Q: What surface of the target does this binder cover?

A: The target is a DUF5340 domain-containing protein from Acaryochloridaceae. The binder, a nanobody, covers a mixed polar and hydrophobic patch of helix and the loop beside it. All structures and binding effects here are computed, not measured in a laboratory.

Q: The target sequence is: MGIVPLPSHVHYKVLLQILERQTLPSLNPMSGEYAQAQQVVVSLRKALAHQKNLEDQCHRLERRVEHRWFLNDAPTPEQPN

The starting nanobody is: QVQLQESGGGLVQAGGSLRLSCAASGRTDSLNVMGWFRQAPGKEREFVAAVWWANGNTYNADSVKGRFTISRDNAKNTVSLQMNSLKPEDTAVYYCAASKDGSPREEAADYWGQGTQVTVSS

This is the structural model for those sequences.
């Protein structure tokens, strides 16, 4: 198998949404805590950008990327119903 | 290194508007927050407004809230300050500043511009 498993982009988006919509508004913009939270936002955006670059490299090498939601992503053996 | 260059200062009537710009050049990929400070004659330099690079969040000092708007343009290396409803007490030298950490405080600034004069007449 030539599959390259990577985290889902949605995982990055959820973390950024929590930070931007909940964490940052709870902090004083002049505080050290706010400055640190903004650094976390920067780091997550850079990590996602690097992952997208890795995905592009994989595609150029004709390797399939598979986005994973869970560490143990096994097929469901039976259908419900 | 990073260089900051302000532009757009000048003389304006009270009630008028002025737009300042600050262009960042050099190794700007490490910048986190940019903003404006001002210093009136005989006074300490004071915070005016800031914008965070990663998400565009802004914060204004109470004295300019509702009158000044900080923004960054599409290039991400230029920050602007739109100043409306100007008052004589807004007369000052305006300095662009930038920080590599996320703090907009004066003591956290890593880079400073040379300043641009804004004069608001009656």
């Amino acid at each position: 198998m030539g599959i390259v498993p990577l985290p889902s982009h949605v995982h990055y988006k959820v973390l950024l949404q929590i930070l931007e919509r909940q964490t940052l508004p709870s902090l004083n913009p002049m505080s050290g805590e706010y400055a640190q939270a903004q650094q976390v936002v920067v780091s997550l955006r850079k990590a996602l950008a690097h992952q997208k670059n890795l995905e592009d490299q994989c595609h150029r090498l004709e390797r399939r990327v598979e986005h994973r939601w869970f560490l143990n992503d096994a097929p469901t053996p039976e259908q419900p119903n | 290194q990073v260089q900051l260059q302000e532009s757009g200062g000048g003389l304006v009537q009270a009630g008028g508007s002025l737009r300042l710009s600050c262009a960042a050049s050099g190794r700007t990929d490490s910048l986190n927050v940019m903003g404006w400070f001002r210093q009136a004659p005989g006074k300490e330099r004071e915070f005016v407004a800031a914008v965070w690079w990663a998400n565009g969040n802004t914060y204004n000092a109470d004295s300019v809230k509702g009158r000044f708007t900080i923004s960054r343009d599409n290039a991400k290396n230029t920050v602007s300050l739109q100043m409306n409803s100007l008052k004589p007490e807004d007369t000052a030298v305006y300095y662009c500043a930038a920080s590599k950490d996320g703090s907009p405080r004066e003591e956290a600034a890593d880079y400073w511009g040379q300043g641009t004069q804004v004069t608001v007449s009656s």

Numbering each chain sequentially, with no antibody scheme, how do they meet?

A: The binder's Trp52, Tyr59, Pro104 and framework Phe47 lie against the target's Pro29–Met30 loop, with Trp52 also reaching Tyr34 and Gln38. Binder residues 32, 54, 55, 57 and 100 hydrogen-bond to the helix that follows. This design is the first running best, and all substitutions are in the nanobody.

Q: What is the expected outcome of Ala54 to Gln with Gly102 to Trp?

A: Probably diminished binding. In CDR2, the Ala54 backbone hydrogen-bonds to the target's Arg45, while Gly102 in CDR3 grazes Ala35 and Gln39. The variant has no reliable placement, so crowding by either larger side chain is only a guess.

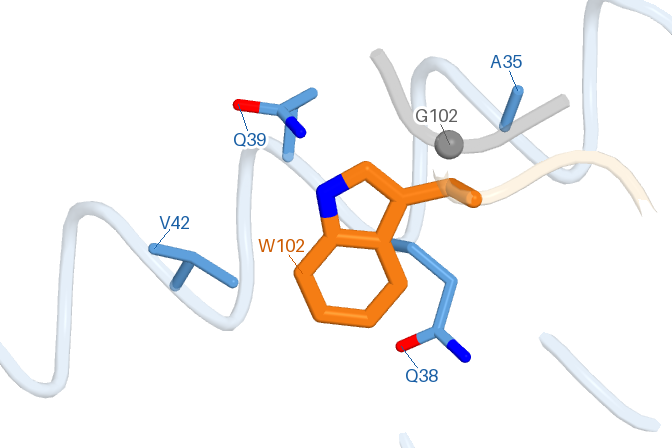
Gly102 to Trp beside the target's Ala35, Gln38, Gln39 and Val42, with the old side chain gray, the new orange and target residues blue. These views use one predicted model apiece and draw its polar contacts as dashes; the text follows the consensus of the predictions, so the two can differ.

Q: With Trp52 to Tyr and Asn55 to Tyr, does the nanobody bind more tightly than the running best?

A: No, it is predicted to bind far less tightly. These CDR2 substitutions replace the broad ring against the target's Pro29, Tyr34 and Gln38, and an amide bonded to Gln38. No dependable complex emerges to show which matters.

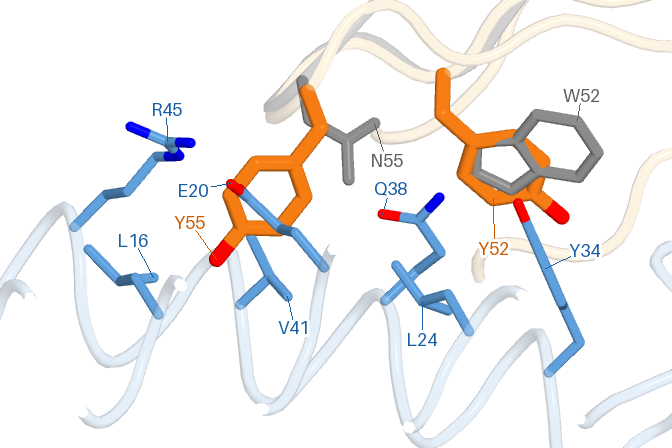
Trp52 to Tyr and Asn55 to Tyr, overlaid on the earlier pose near target Glu20, Tyr34, Gln38 and Val41.

Q: Does binding survive Tyr59 to Arg with Ser103 to Gly?

A: No, predicted binding weakens greatly, and the docking is uncertain. Tyr59 in CDR2 rests on the target's Pro29 and Met30, nonpolar partners that may suit a charge poorly. Ser103 in CDR3 only brushes Ala35, though glycine could loosen its loop.

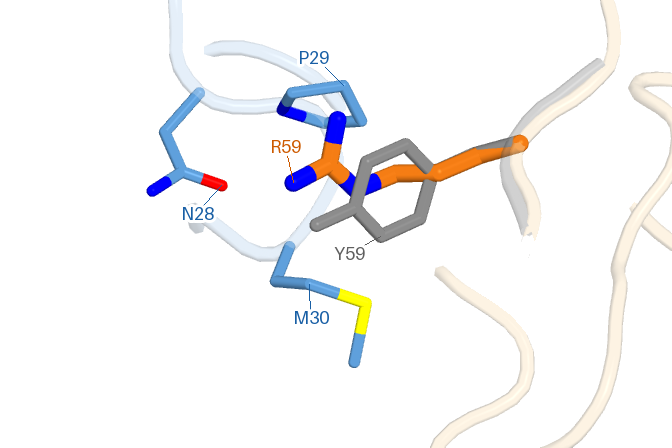
Tyr59 to Arg, overlaid on the earlier pose near target Pro29 and Met30.

Q: What is expected of Lys100 to Ala with Pro104 to Met?

A: Probably much diminished binding, with no trustworthy pose. Lys100 bonds to the target's Gln39 through its backbone, which alanine retains. Pro104 touches Met30, and losing its rigid ring might unsettle CDR3.

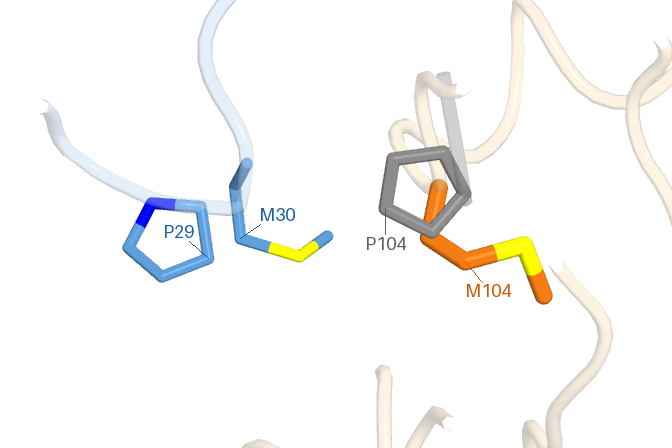
Pro104 to Met beside target Pro29 and Met30.

Q: Do Asn55 to Leu and Asp101 to Ser give tighter binding?

A: Yes, tighter in the prediction, and both carry forward. Position 55 trades its hydrogen bond with the target's Gln38 for contact with Glu20 and Val41, and the binder's Asn57 picks up Gln38. In CDR3, Asp101 only skims Gln39, whereas Ser101 bonds to it through the backbone. Hydrophobic burial and the new bonds could each contribute.

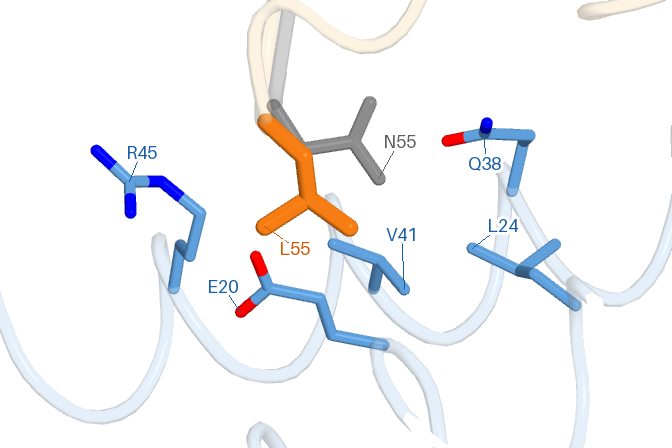
Asn55 to Leu among target Glu20, Leu24, Gln38, Val41 and Arg45.

Q: Does binding stay intact after Trp52 to His and Lys100 to Thr?

A: No, computed binding falls sharply, and the placement is unresolved. Histidine offers less surface than tryptophan to the target's Tyr34 and Gln38, and branched threonine might disturb the backbone bond to Gln39.

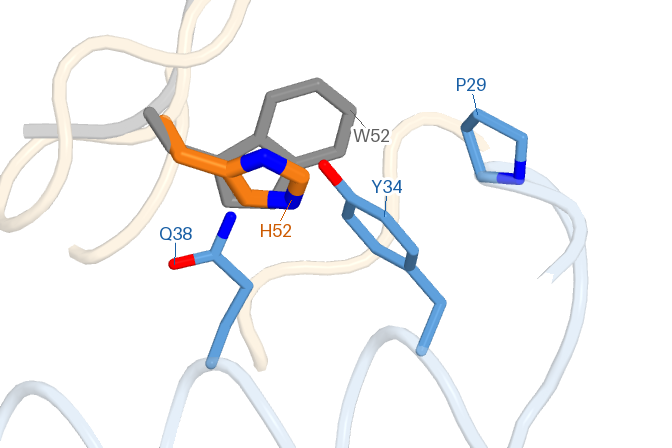
Trp52 to His, overlaid on the earlier pose near target Pro29, Tyr34 and Gln38.

Q: What is the outlook for Tyr59 to Arg with Pro104 to Gly?

A: Much weaker binding is expected. Both original rings contact the target's Met30, so this pair may strip the cover from that loop, though the new arrangement is too uncertain to read.

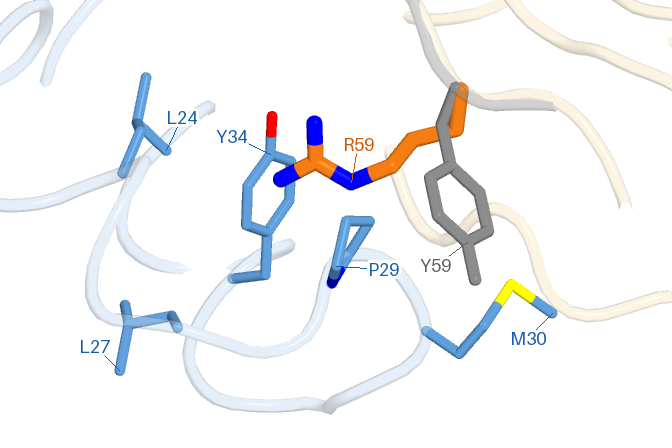
Tyr59 to Arg, overlaid on the earlier pose near target Pro29, Met30 and Tyr34.

Q: Is binding tighter with Asn57 to Phe and Gly102 to Lys?

A: No, it is modelled as far weaker, without a settled pose. Phenylalanine cannot reproduce the hydrogen bonds from Asn57 in CDR2 to the target's Tyr34 and Gln38, and lysine adds bulk and charge near Ala35 and Gln39.

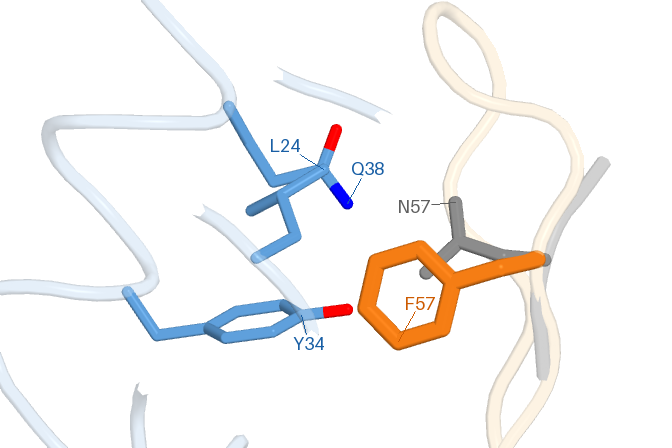
Asn57 to Phe, overlaid on the earlier pose near target Leu24, Tyr34 and Gln38.

Q: Does binding survive Tyr59 to Lys alone?

A: No, it is predicted to weaken greatly, with no credible docking. Here the loss belongs to one substitution, suggesting that a flexible, charged chain is a poor stand-in for a ring against the target's Pro29 and Met30.

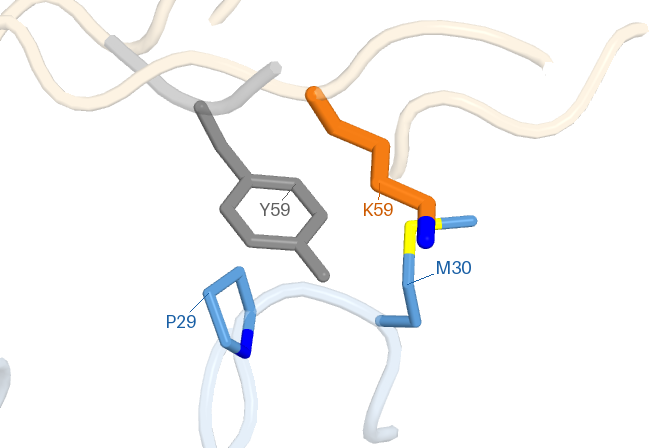
Tyr59 to Lys beside target Pro29 and Met30.

Q: What is the expected outcome of Asn57 to Asp with Pro104 to Ile?

A: Probably diminished binding. Asp57 keeps the hydrogen bonds to the target's Tyr34 and Gln38, and Ile104 adds Pro29 to the Met30 contact. The contacts don't explain the decline; the new charge or lost rigidity might.

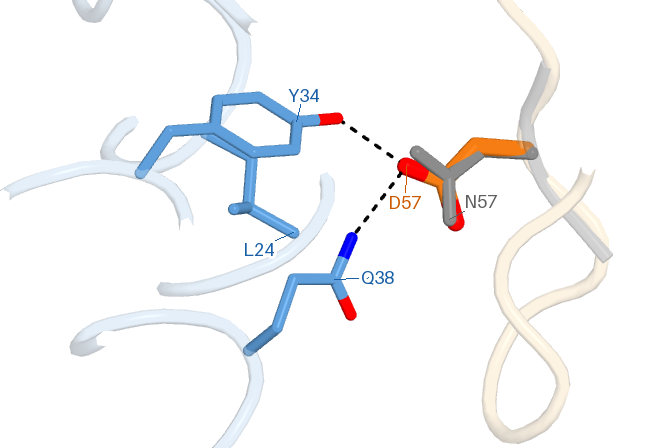
Asn57 to Asp beside target Leu24, Tyr34 and Gln38.

Q: Do Ser103 to Lys and Pro104 to His tighten binding?

A: No, predicted binding is far weaker, and the complex is poorly defined. Larger polar side chains replace a light touch on the target's Ala35 and the proline against Met30, and they may fit those nonpolar partners badly.

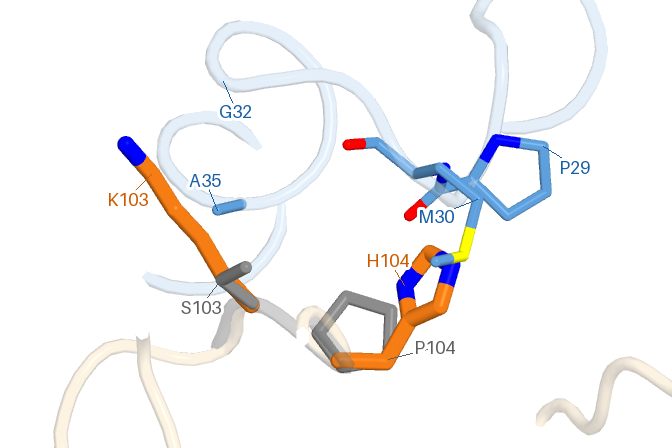
Ser103 to Lys and Pro104 to His, overlaid on the earlier pose near target Met30, Gly32 and Ala35.

Q: Does binding withstand Asn57 to Leu?

A: No, the prediction drops steeply and yields no reliable pose. Leucine is close to asparagine in size but its side chain cannot hydrogen-bond to the target's Tyr34 or Gln38, so this position appears to need polarity.

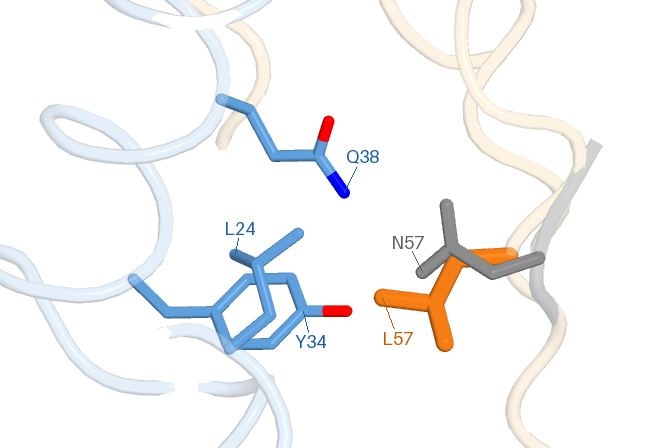
Asn57 to Leu, overlaid on the earlier pose near target Leu24, Tyr34 and Gln38.

Q: What is expected from Tyr59 to His with Gly102 to Leu?

A: Probably about unchanged binding, so the running best stays. His59 keeps a ring against the target's Pro29 and Met30. Leu102 nestles against Ala35, Gln38 and Val42, where glycine has little contact, but binder residues 100 and 101 lose their backbone bonds to Gln39. Gain and loss may cancel.

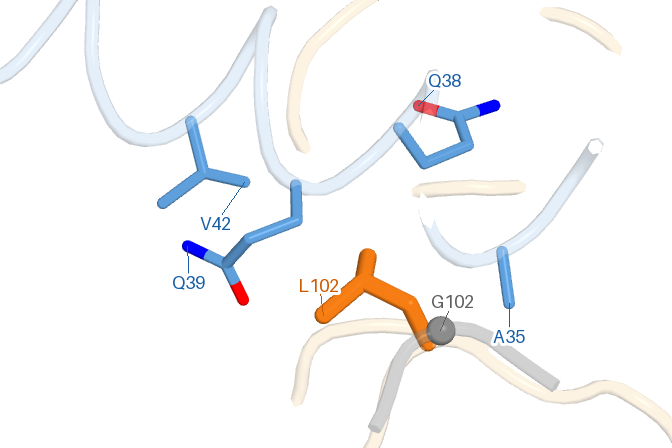
Gly102 to Leu among target Ala35, Gln38, Gln39 and Val42.

Q: Does the design with Met34 to Ser and Asn57 to Gln bind more tightly?

A: Yes, it is predicted to, and it becomes the running best. The longer Gln57 keeps the hydrogen bond to the target's Gln38 but drops the one to Tyr34. The binder's residue 34, in CDR1, has no lasting target contact before or after. The contacts don't account for the gain, and neither substitution can be credited alone.

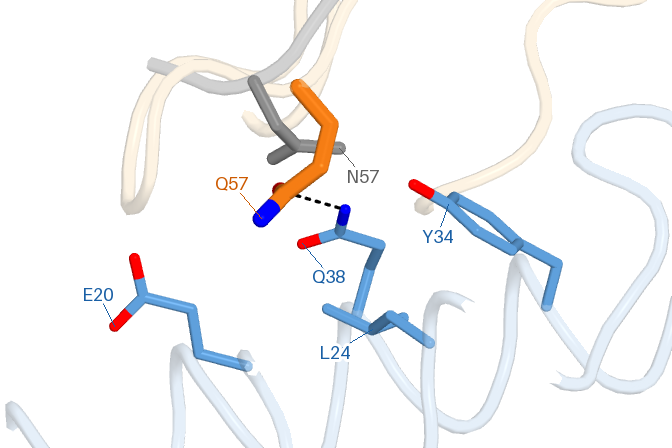
Asn57 to Gln among target Glu20, Leu24, Tyr34 and Gln38.

Q: Does binding survive Leu55 to Ser with Tyr59 to Trp?

A: No, modelled binding weakens greatly, leaving the placement in doubt. Serine lacks leucine's nonpolar reach toward the target's Glu20 and Val41, and tryptophan may be too large beside Pro29 and Met30.

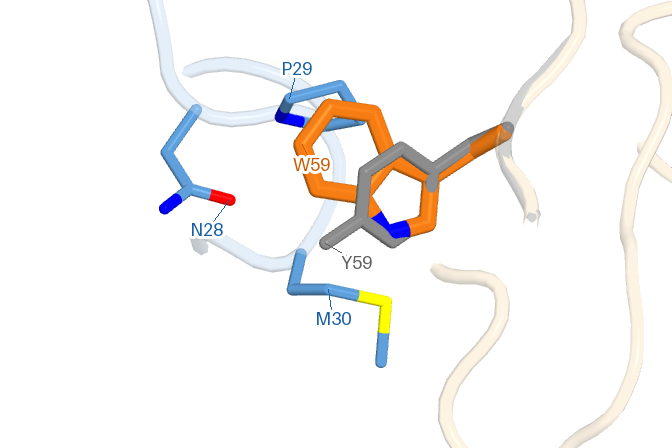
Tyr59 to Trp, overlaid on the earlier pose near target Pro29 and Met30.

Q: What is the likely result of Trp52 to Ala with Lys100 to Arg?

A: Much diminished binding is predicted, with no dependable complex. Arginine preserves the charge and backbone of the residue bonded to the target's Gln39, while alanine removes the whole ring against Tyr34 and Gln38. The latter seems the likelier cause, but it isn't isolated.

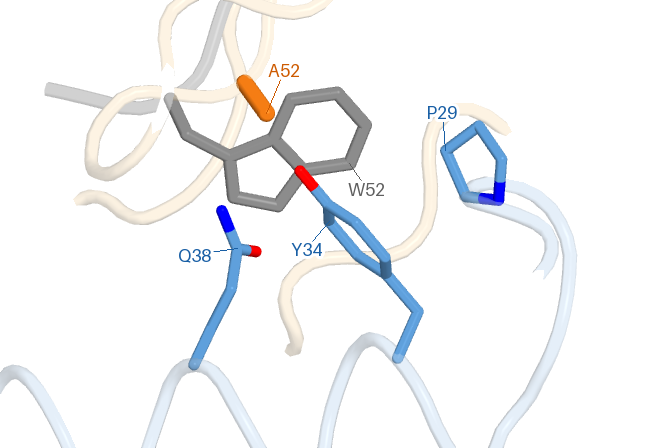
Trp52 to Ala beside target Pro29, Tyr34 and Gln38.

Q: Does Asn32 to Val give tighter binding?

A: Yes, tighter by prediction, and it carries forward. Asn32 in CDR1 hydrogen-bonds to the target's Gln39 in the starting design, but in the running best it merely grazes Gln38, Gln39 and Val42. Valine sits against Val42, so a hydrophobic contact plausibly replaces an underused polar group.

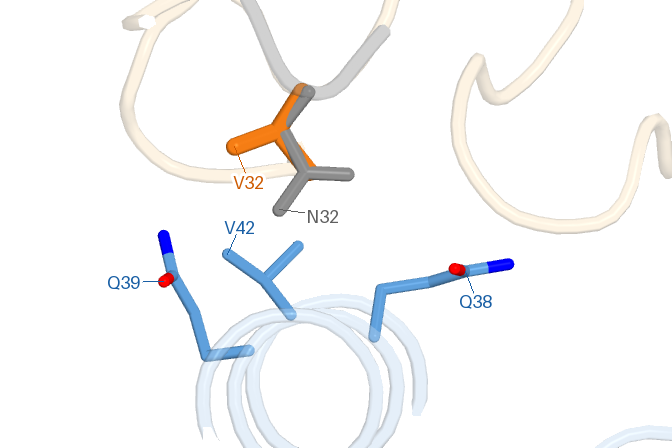
Asn32 to Val beside target Gln38, Gln39 and Val42.

Q: Does binding stay intact with Gln57 to Phe and Gly102 to Met?

A: No, it is expected to weaken sharply, and the docking is unclear. Phenylalanine cannot keep the hydrogen bond to the target's Gln38, consistent with the leucine result at 57. Methionine's bulk near Ala35 and Gln39 may also contribute.

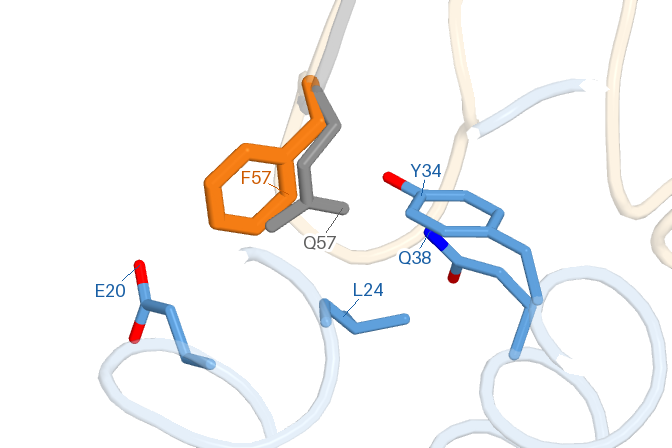
Gln57 to Phe, overlaid on the earlier pose near target Glu20, Leu24, Tyr34 and Gln38.

Q: What is the expected outcome of Gln57 to Asp with Ser103 to Asp?

A: Probably much diminished binding. Asp57 bonds to the target's Tyr34 as well as Gln38, and residue 103 still only brushes Ala35, so the contacts offer no explanation. The added negative charge may be costly, perhaps because Asp57 is partly buried near the target's Glu20.

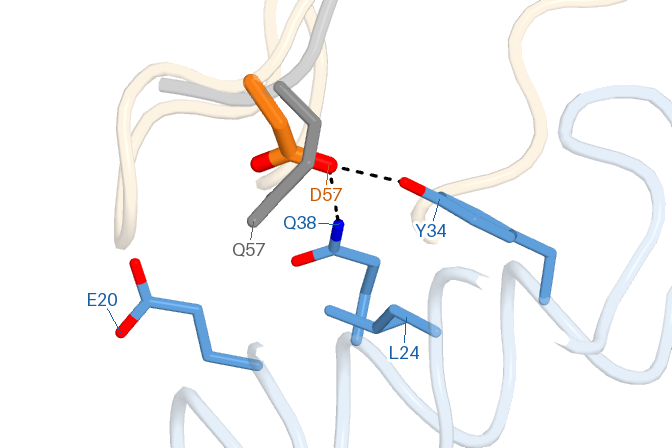
Gln57 to Asp among target Glu20, Leu24, Tyr34 and Gln38.

Q: Which design is best overall?

A: The one combining Asn32 to Val, Met34 to Ser, Asn55 to Leu, Asn57 to Gln and Asp101 to Ser. It is predicted to bind far better than the start, with moderate confidence in its interface.

Its sequence is: QVQLQESGGGLVQAGGSLRLSCAASGRTDSLVVSGWFRQAPGKEREFVAAVWWALGQTYNADSVKGRFTISRDNAKNTVSLQMNSLKPEDTAVYYCAASKSGSPREEAADYWGQGTQVTVSS

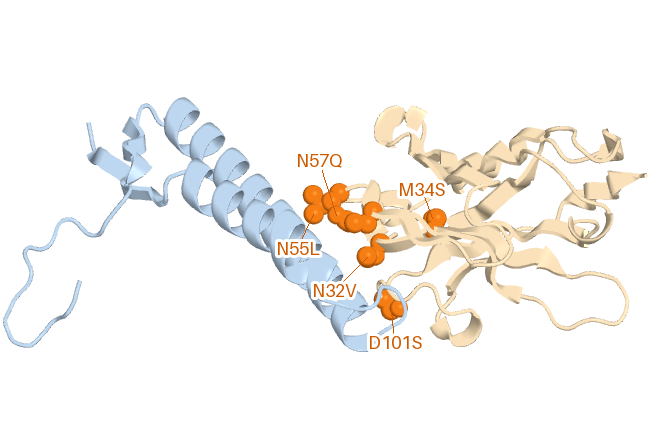
The whole final complex, with the target pale blue, the binder pale orange and side chains that differ from the start as orange spheres.

Q: What does this target want from a binder?

A: The predictions favor rings over the target's Pro29, Met30 and Tyr34: the binder's Trp52, Pro104 and Tyr59, with histidine apparently tolerated at 59. Along the helices they favor aliphatic side chains, Val32 against the target's Val42 and Leu55 against Glu20 and Val41. Between these, they favor a neutral amide at binder position 57 bonding to Gln38, and a CDR3 backbone at 100 and 101 that reaches Gln39.

They disfavor lysine at 59 and leucine at 57 most clearly, since each is tested alone. Paired substitutions also argue against arginine at 59, phenylalanine or aspartate at 57, and replacing Trp52 or Pro104. Extra bulk at 102 brings no predicted gain in any pairing tried, even when it adds contacts.